An arginine near the end of the target chain marks this site, offering a positive charge and a long aliphatic stem on a strand otherwise rich in hydrophobic residues. The target is a seven-bladed beta-propeller lactonase from Bosea sp. CRIB-10, possibly just one domain of it, and the binder is a 72-residue minibinder. All structures and outcomes here are computed predictions of binding, not measurements.

Target sequence: MTMRAPALKAREGAGCRHIAFHPSKPLAYLANELDSTITTYAWDSEKGVLTPLQIVPAAPQDFTGDNTAAGIATSSDGRFLYVSNRGHDSIAISAIGAENGLLKSDSWTSTQGKQPRFFALSPTGDHLYAANENSDTIVDLAIDRISGRLTPTAQIIRTGSPTCIVFRHA

Starting binder: RRPRYRLYVRPFEDDGETWYRVALVLEGDEANLYILFAPTKDPERYRREYIEQGLIDEDEEPEDDEEVFALQ

In silico complex, binder last:
Amino acid sequence: MTMRAPALKAREGAGCRHIAFHPSKPLAYLANELDSTITTYAWDSEKGVLTPLQIVPAAPQDFTGDNTAAGIATSSDGRFLYVSNRGHDSIAISAIGAENGLLKSDSWTSTQGKQPRFFALSPTGDHLYAANENSDTIVDLAIDRISGRLTPTAQIIRTGSPTCIVFRHA
Amino acid sequence: RRPRYRLYVRPFEDDGETWYRVALVLEGDEANLYILFAPTKDPERYRREYIEQGLIDEDEEPEDDEEVFALQ
């Protein structure tokens, strides 16, 4: 089923989205919240048409609890995709194929809280900030720029029940 | 350097009731990190929490800036 890109844009706020576009390839990745899956699309930017290529699970296959996929972002260099899991309470890390742009699941890192609804990648690409809606924290995770994997930095901000987190240039 | 935090609160009406949008902004050198929350009836709870953590001073009043909340 092909979904048109203008309809996808109408569903999203400026900085907190369930879709991420590859920075250099004509590809998009959608977090399917209730299904807890990630769909890879080819997209034709001139016609605004998305064509499905791949569906992969967001949470680990052995996780038996309820899960909702939520925030999604690509690394700026297009090598990694990050998706937050509400239930497993982790960031899913996938490698993006250098030639085909398809996803290969790599790992899951705990956000050290509950219900990470969104997250933001720092502009320099070396940190990820997870917004744990049900534990009222923002948790800082360092990004290994080579592997794309995440490591907690022990920096935690208590900040109410966050529902969106985004960087904007001053 | 110490991080700088700014608290924003903006009232709005929904179904005849006043609600509040809250945002906490961490100012950086080249970019700011915006943290947004579900609407609340009690925005003073957020202010108290941030004062208790030392993120903002007790004599600081929340700001009202529509563009901060245009992110959603």
């Amino acid at each position: 089923m092909t979904m048109r890109a203008p309809a996808l844009k109408a569903r999203e706020g400026a900085g907190c989205r369930h879709i991420a576009f590859h920075p250099s390839k004509p590809l998009a990745y959608l977090a399917n919240e209730l299904d807890s899956t990630i769909t890879t699309y080819a997209w034709d930017s001139e016609k605004g048409v998305l064509t499905p290529l791949q569906i992969v699970p967001a949470a680990p296959q052995d996780f038996t609890g309820d899960n909702t996929a939520a925030g999604i972002a690509t690394s700026s260099d297009g090598r990694f995709l990050y998706v937050s899991n509400r239930g497993h309470d982790s960031i899913a890390i996938s490698a993006i194929g250098a030639e085909n742009g398809l996803l290969k699941s790599d790992s899951w890192t705990s956000t050290q809280g509950k219900q990470p609804r969104f997250f933001a990648l720092s502009p320099t690409g070396d940190h990820l900030y997870a917004a744990n809606e049900n534990s009222d924290t923002i948790v800082d995770l360092a990004i290994d720029r080579i592997s794309g994997r995440l490591t907690p930095t022990a920096q935690i901000i208590r900040t109410g029940s966050p529902t969106c987190i985004v960087f904007r240039h001053a | 350097r110490r991080p700088r935090y700014r608290l924003y609160v903006r009232p709005f009406e929904d179904d005849g009731e006043t609600w509040y949008r809250v945002a906490l902004v961490l100012e950086g050198d080249e970019a700011n990190l915006y943290i947004l929350f579900a609407p609340t009836k009690d925005p003073e709870r957020y202010r108290r929490e941030y004062i208790e953590q030392g993120l903002i001073d007790e004599d600081e009043e929340p700001e009202d800036d529509e563009e901060v909340f245009a992110l959603q």

That arginine is R168. The binder's third strand runs alongside target residues T163 to R168, pairing backbone to backbone through N32, Y34 and L36. Binder L33 and I35 meet a hydrophobic patch made of target Y129, I138, I165 and F167, while binder F37 covers the target loop from T159 to P162. From the first helix, binder Y46, Y50 and Q53 reach target G160, T159 and R158. Every replacement is made in the binder and compared with the reference, the best design so far.

Trial 1, E30->K + I35->H + L71->H, is predicted to bind far more weakly. In the reference, the E30 backbone bonds to target H169 and A170, I35 sits against target I138 and I165, and L71 meets target A14 and R168. The variant cannot be placed reliably on the target, so its contacts are unknown. A polar histidine between isoleucines is a plausible liability, but the replacements cannot be separated.

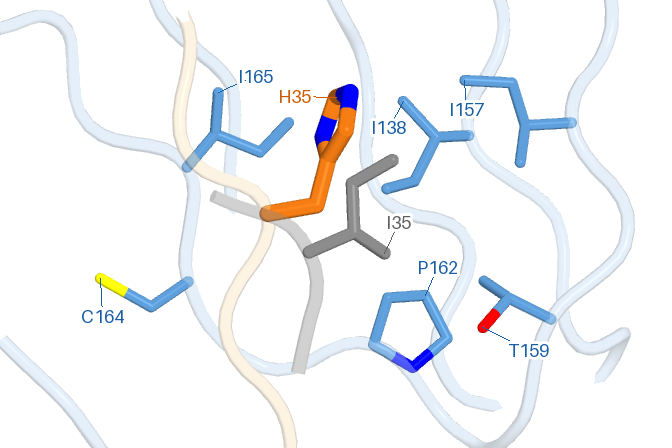
I35->H among target I138, I157, P162 and I165, with the old side chain gray, the new one orange and target residues blue. The close-ups each come from a single predicted structure, whose polar contacts are dashed; the discussion ignores those that don't recur across predictions.

Trial 2, Q53->P, ranks far worse and yields no trustworthy binding arrangement. Binder Q53 lies against target R158 and hydrogen-bonds to its backbone. Proline cannot donate that bond and tends to disrupt helices, so either lost contact or a distorted binder could be responsible.

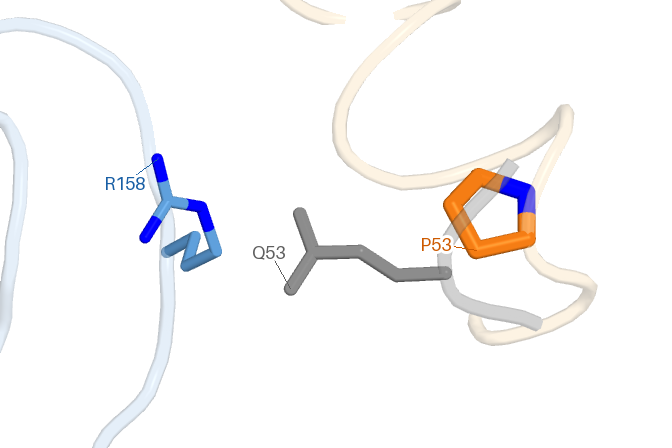
Q53->P near target R158, with the variant laid onto the earlier design's pose.

In trial 3, I35->Q is expected to give a far weaker binder, again with no dependable placement. Glutamine is close to isoleucine in size but ends in an amide, for which the side chains of target I138 and I165 offer no hydrogen-bond partner. This isolated replacement suggests that the position needs a nonpolar group.

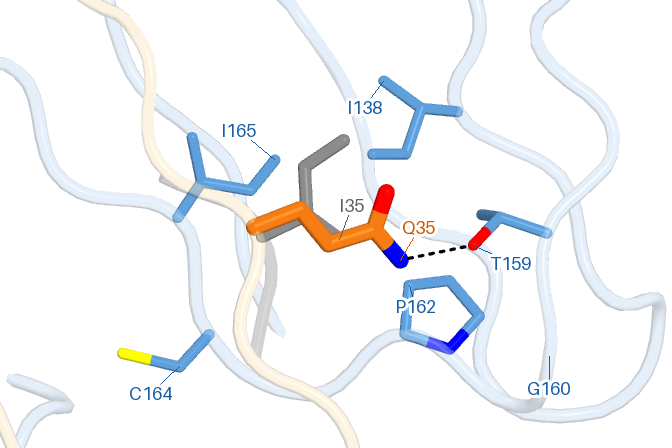
I35->Q with target I138, P162, C164 and I165.

Trial 4, L33->G + Y34->W + F37->I, is predicted to impair binding. Binder L33 rests against target Y129, I165 and F167, whereas glycine only grazes V166 and F167. Tryptophan preserves the tyrosine's contacts with target V166 and R168, but isoleucine at 37 covers only S161 of the target loop. Binder A38 gains a backbone bond to S161, while I35 loses target I165. Thinner hydrophobic contact on both sides of I35 is the likely cost.

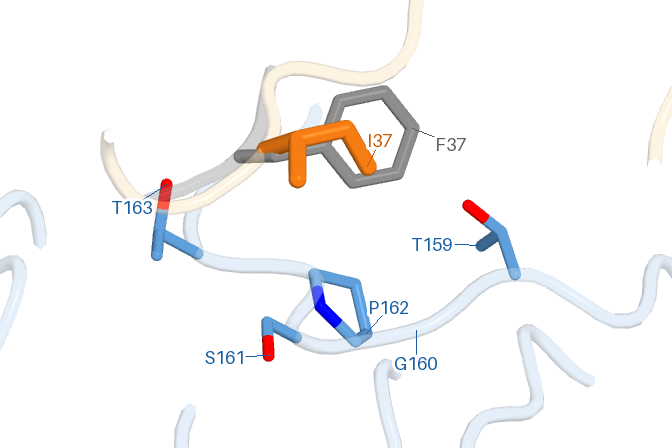
F37->I at the target loop from T159 to T163, with the old binder laid onto the new pose.

Trial 5, E30->K + F37->R + A38->L, ranks about level with the reference. Lysine keeps the backbone bonds to target H169 and A170, which need no particular side chain. Arginine gives up broad coverage of the target loop but contacts G160 and bonds to its backbone. Leucine at 38, where alanine only brushed the target, pairs with the S161 backbone and leans on S161 and T163. Elsewhere, binder L55 reaches target I157, L36 loses a bond to T163 and its side-chain contact with C164, and Y46 leaves G160. Gains and losses appear to cancel, and the reference stays.

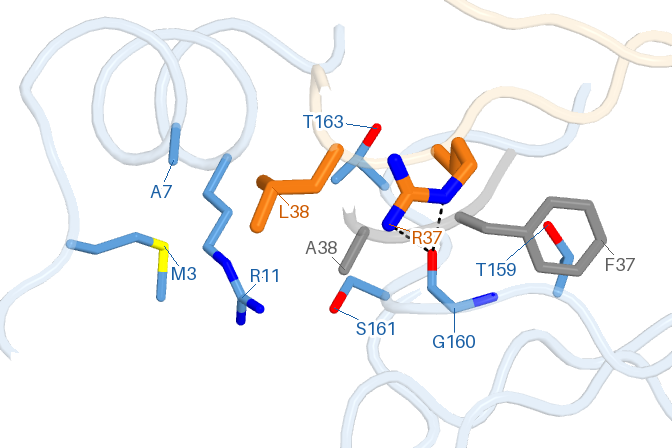
F37->R + A38->L beside target T159, G160, S161 and T163.

With Y34->A, trial 6 is predicted to bind more weakly. The backbone bond to target V166 survives, but alanine cannot reach target R168. An aromatic ring can lie along an arginine's stem and flat charged head, and losing that contact probably explains the drop.

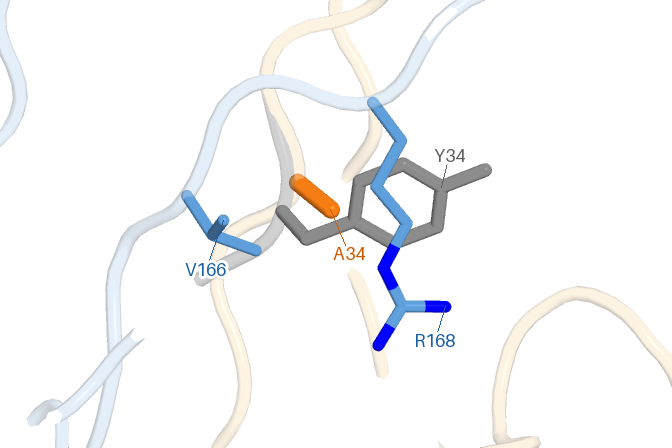
Y34->A opposite target V166 and R168.

Trial 7, L36->F, is predicted to bind more tightly. Like leucine, phenylalanine pairs with the backbone of target T163 and C164 and rests on C164, although an additional bond to T163 is absent in this model. No new partner accounts for the gain, but the larger ring may cover the cysteine more fully. F36 is carried into the new reference.

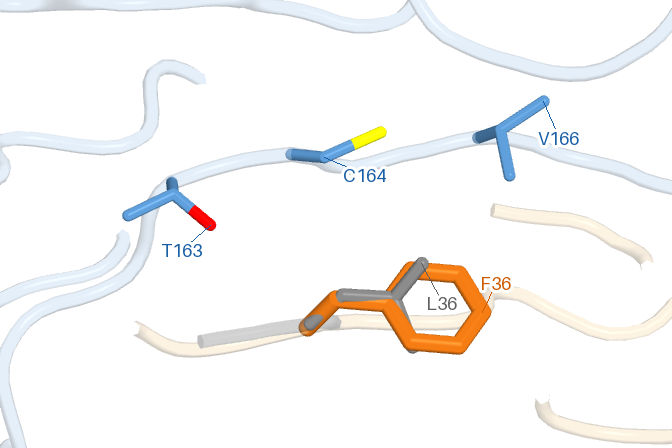
L36->F over target T163, C164 and V166.

Trial 8, L33->V + Y34->L + F37->H, is expected to be a far weaker binder. Its position on the target is too uncertain to read contacts from. Together, the replacements shorten the side chain facing target I165 and F167, remove the ring beside R168 and put a polar ring on the loop around P162. Any of these could contribute.

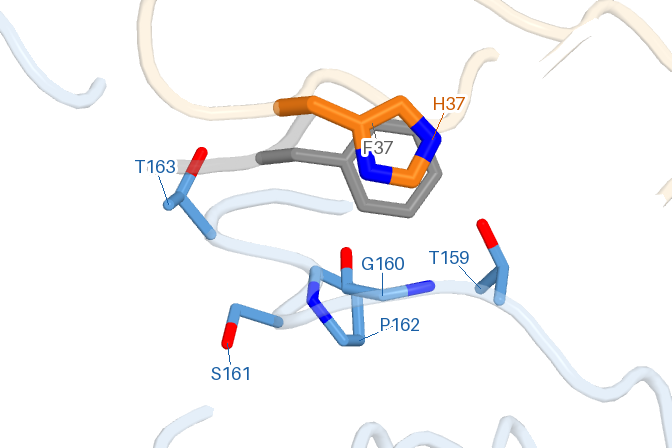
F37->H by the target loop from T159 to T163.

Trial 9, R45->G, ranks worse. In the reference, R45 on the binder's first helix forms a salt bridge with target D136, whereas glycine makes no lasting contact. The missing charge pair may matter, but glycine also destabilizes helices, and this trial cannot distinguish the two effects.

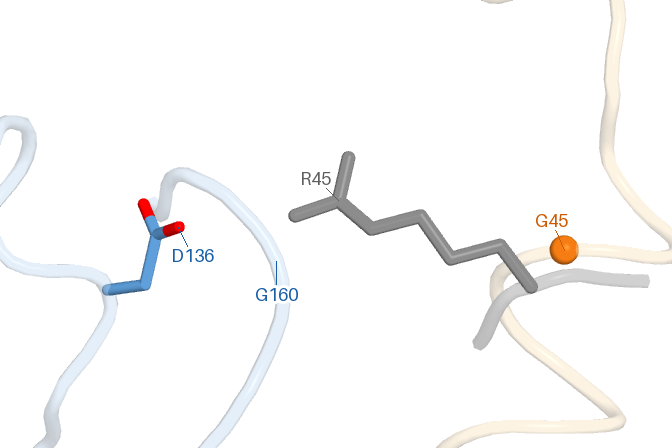
R45->G near target D136 and G160.

In trial 10, E30->H + F36->I + F37->Y is predicted to impair binding. Histidine keeps the backbone bond to target A170 and restores the one to H169. Isoleucine still pairs with the target strand and touches C164, regaining the extra bond to T163. Tyrosine covers the same loop as phenylalanine and adds a hydrogen bond to target T159. However, binder Y5 loses target I157, and L33 loses Y129. The added bonds may be worth less than these contacts and the ring at 36.

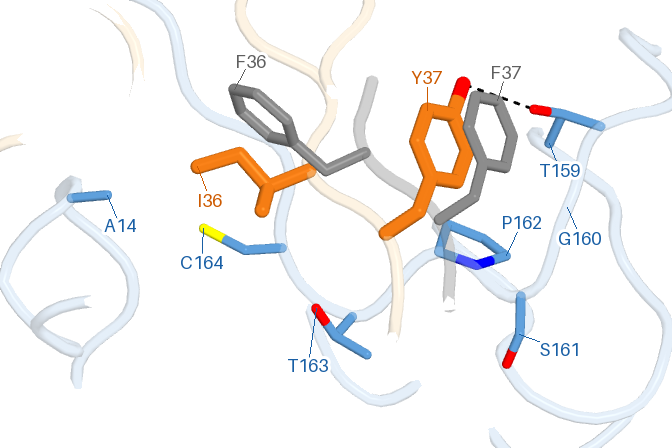
F36->I + F37->Y along target residues T159 to C164.

Trial 11, F37->L, is expected to be a stronger binder. Leucine touches the same target residues, T159, G160, S161 and P162, so the contacts do not readily explain the gain. A smaller, flexible hydrophobic group may simply fit the loop better. Binder Q72 picks up target C164, and the salt bridge from R45 to target D136 disappears, suggesting that this bridge is dispensable. L37 joins F36 in the reference.

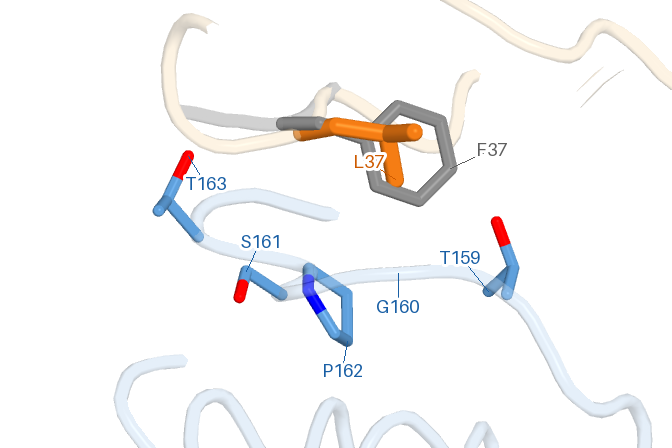
F37->L against the target loop from T159 to T163.

Trial 12, F36->A, is predicted to bind far more weakly. The backbone bonds to target T163 and C164 all remain, but neither position 36 nor binder Q72 now covers C164. A new contact between binder L55 and target I157 does not compensate. Strand pairing alone seems insufficient here without a sizeable side chain over the cysteine.

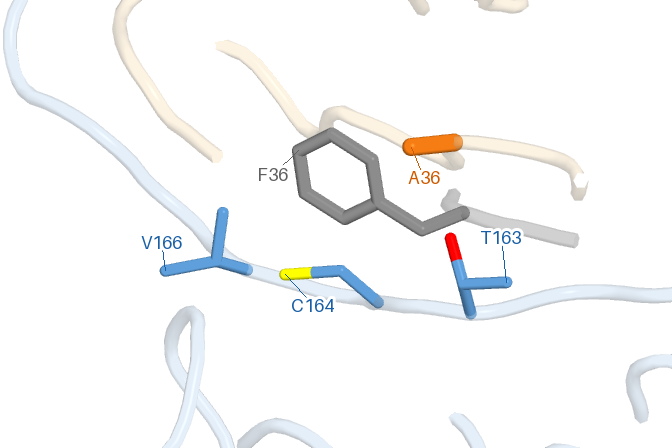
F36->A facing target T163, C164 and V166.

Trial 13, N32->T + A38->K + L71->D, is predicted to improve binding. Threonine, which suits strands, retains the backbone pairing with target R168. Lysine keeps the backbone bond to target S161 and adds side-chain contact there. Aspartate trades leucine's backbone bond to target G15 and nonpolar contact with R168 for a salt bridge to R168 and contact with A14. Binder A31 also gains target F167 and F36 reaches R168, while E30 loses its bond to A170 and Q72 leaves C164. The salt bridge is an attractive explanation but is not tested alone. All three replacements enter the reference.

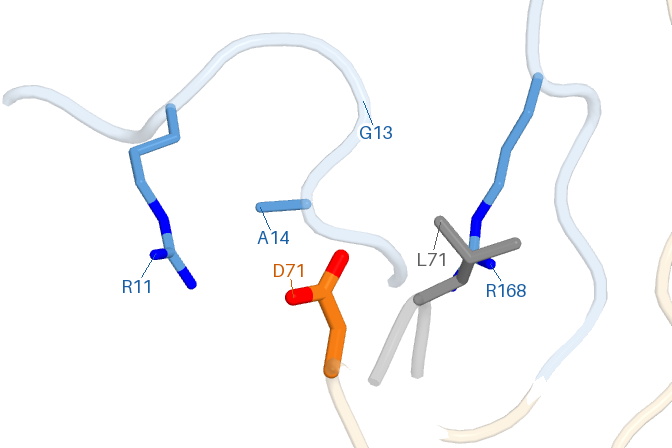
L71->D with target R11, G13, A14 and R168.

Trial 14, I35->Y + K38->T + E67->Q, ranks far worse. Tyrosine still meets target I138 and I165 and extends to I157. Threonine swaps lysine's contact with target S161 for a further hydrogen bond to its backbone, and position 67, previously clear of the target, skims R168. Binder E30 regains target A170 and F36 gains V166, but A31 loses F167, L33 loses I165 and F36 loses R168. The bulky tyrosine may be displacing its neighbours, though the other replacements could share responsibility.

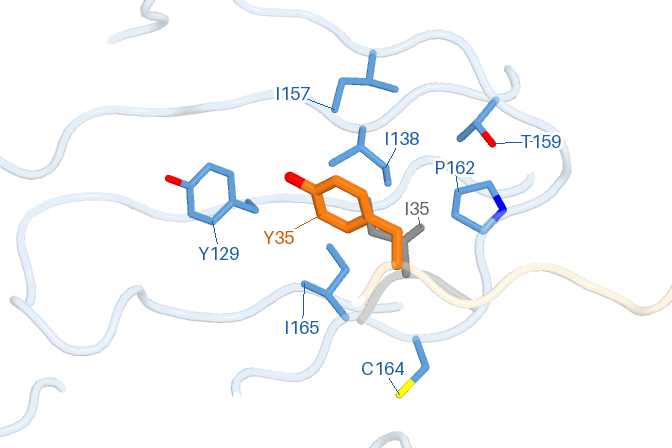
I35->Y among target Y129, I138, I157 and I165.

In trial 15, F36->Y leaves predicted binding essentially unchanged. Tyrosine keeps the bonds to target T163 and C164 and still covers the cysteine, but no longer touches R168. The backbone bond from binder E30 shifts from target H169 to A170. The hydroxyl finds no partner, which fits the ring being the useful part, and the reference keeps F36.

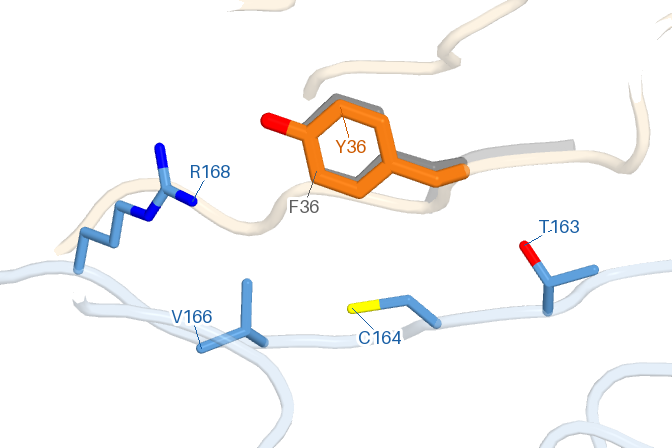
F36->Y beside target T163, C164, V166 and R168.

Trial 16, L55->W + E67->L + D71->G, is expected to give a weaker binder. Tryptophan turns a glancing contact with target I157 into a firm one, and leucine at 67 only just reaches R168. Glycine gives up both target A14 and the salt bridge to R168. Binder F36 also loses R168, while A31 gains target P123. This is consistent with the charge pair being useful, without isolating it.

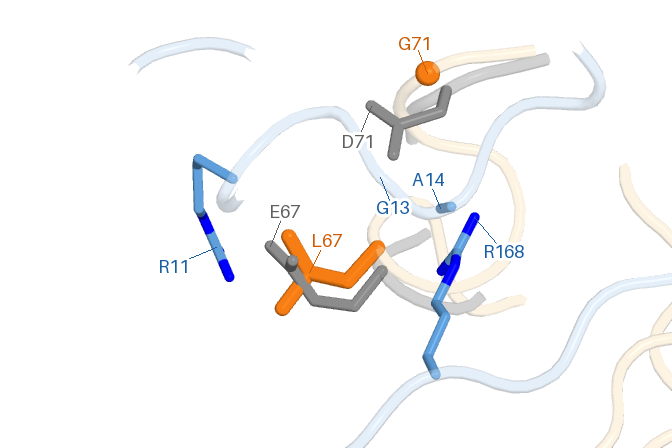
E67->L + D71->G near target R11, G13, A14 and R168.

Trial 17, I35->V, ranks about the same. Valine maintains contact with target I138 and I165. It shares isoleucine's nonpolar, beta-branched character, which appears to matter more than the extra carbon. The reference keeps I35.

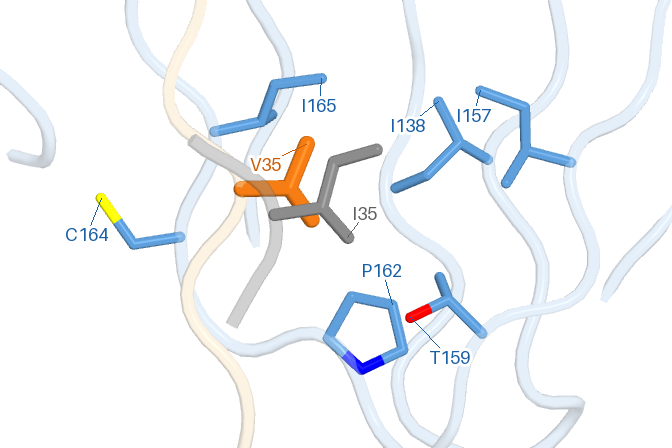
I35->V with target I138, I157, P162 and I165.

The best design overall is the one from trial 13, carrying N32->T + L36->F + F37->L + A38->K + L71->D. It ranks far better than the start, and its interface is modelled with confidence.

Final binder: RRPRYRLYVRPFEDDGETWYRVALVLEGDEATLYIFLKPTKDPERYRREYIEQGLIDEDEEPEDDEEVFADQ

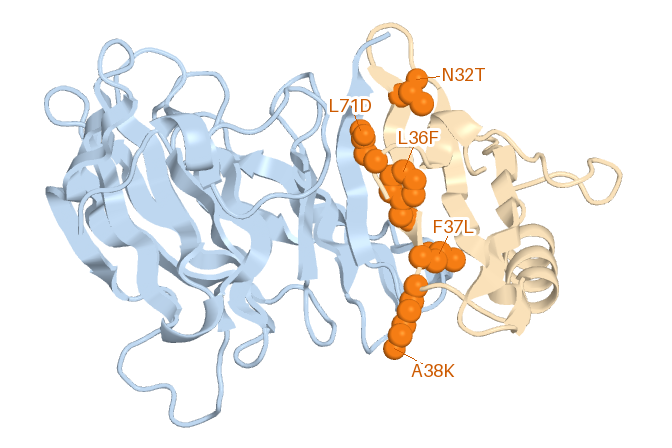
The whole final complex, with the target pale blue, the binder pale orange and side chains that differ from the start as orange spheres.

For this target, the predictions favor a binder strand that pairs with target T163 to R168 and carries well-matched side chains. Position 35 needs a compact hydrophobic residue, isoleucine or valine, against target I138 and I165, with L33 covering I165 and F167 alongside. Position 36 does best with phenylalanine or tyrosine over target C164, and position 37 with leucine on the loop from T159 to P162. Target R168 appears to want an aromatic ring at binder 34 and, less certainly, an aspartate at 71. On the helix, the favored design keeps Y46, Y50 and Q53 against target G160, T159 and R158.

The predictions argue against alanine at 34 or 36, a polar residue at 35, glycine at 45 and proline at 53. On weaker evidence from combined replacements, they also disfavor a bulky ring at 35 and a smaller side chain at 33. Extra hydrogen bonds do not reliably make up for lost hydrophobic contact in these models.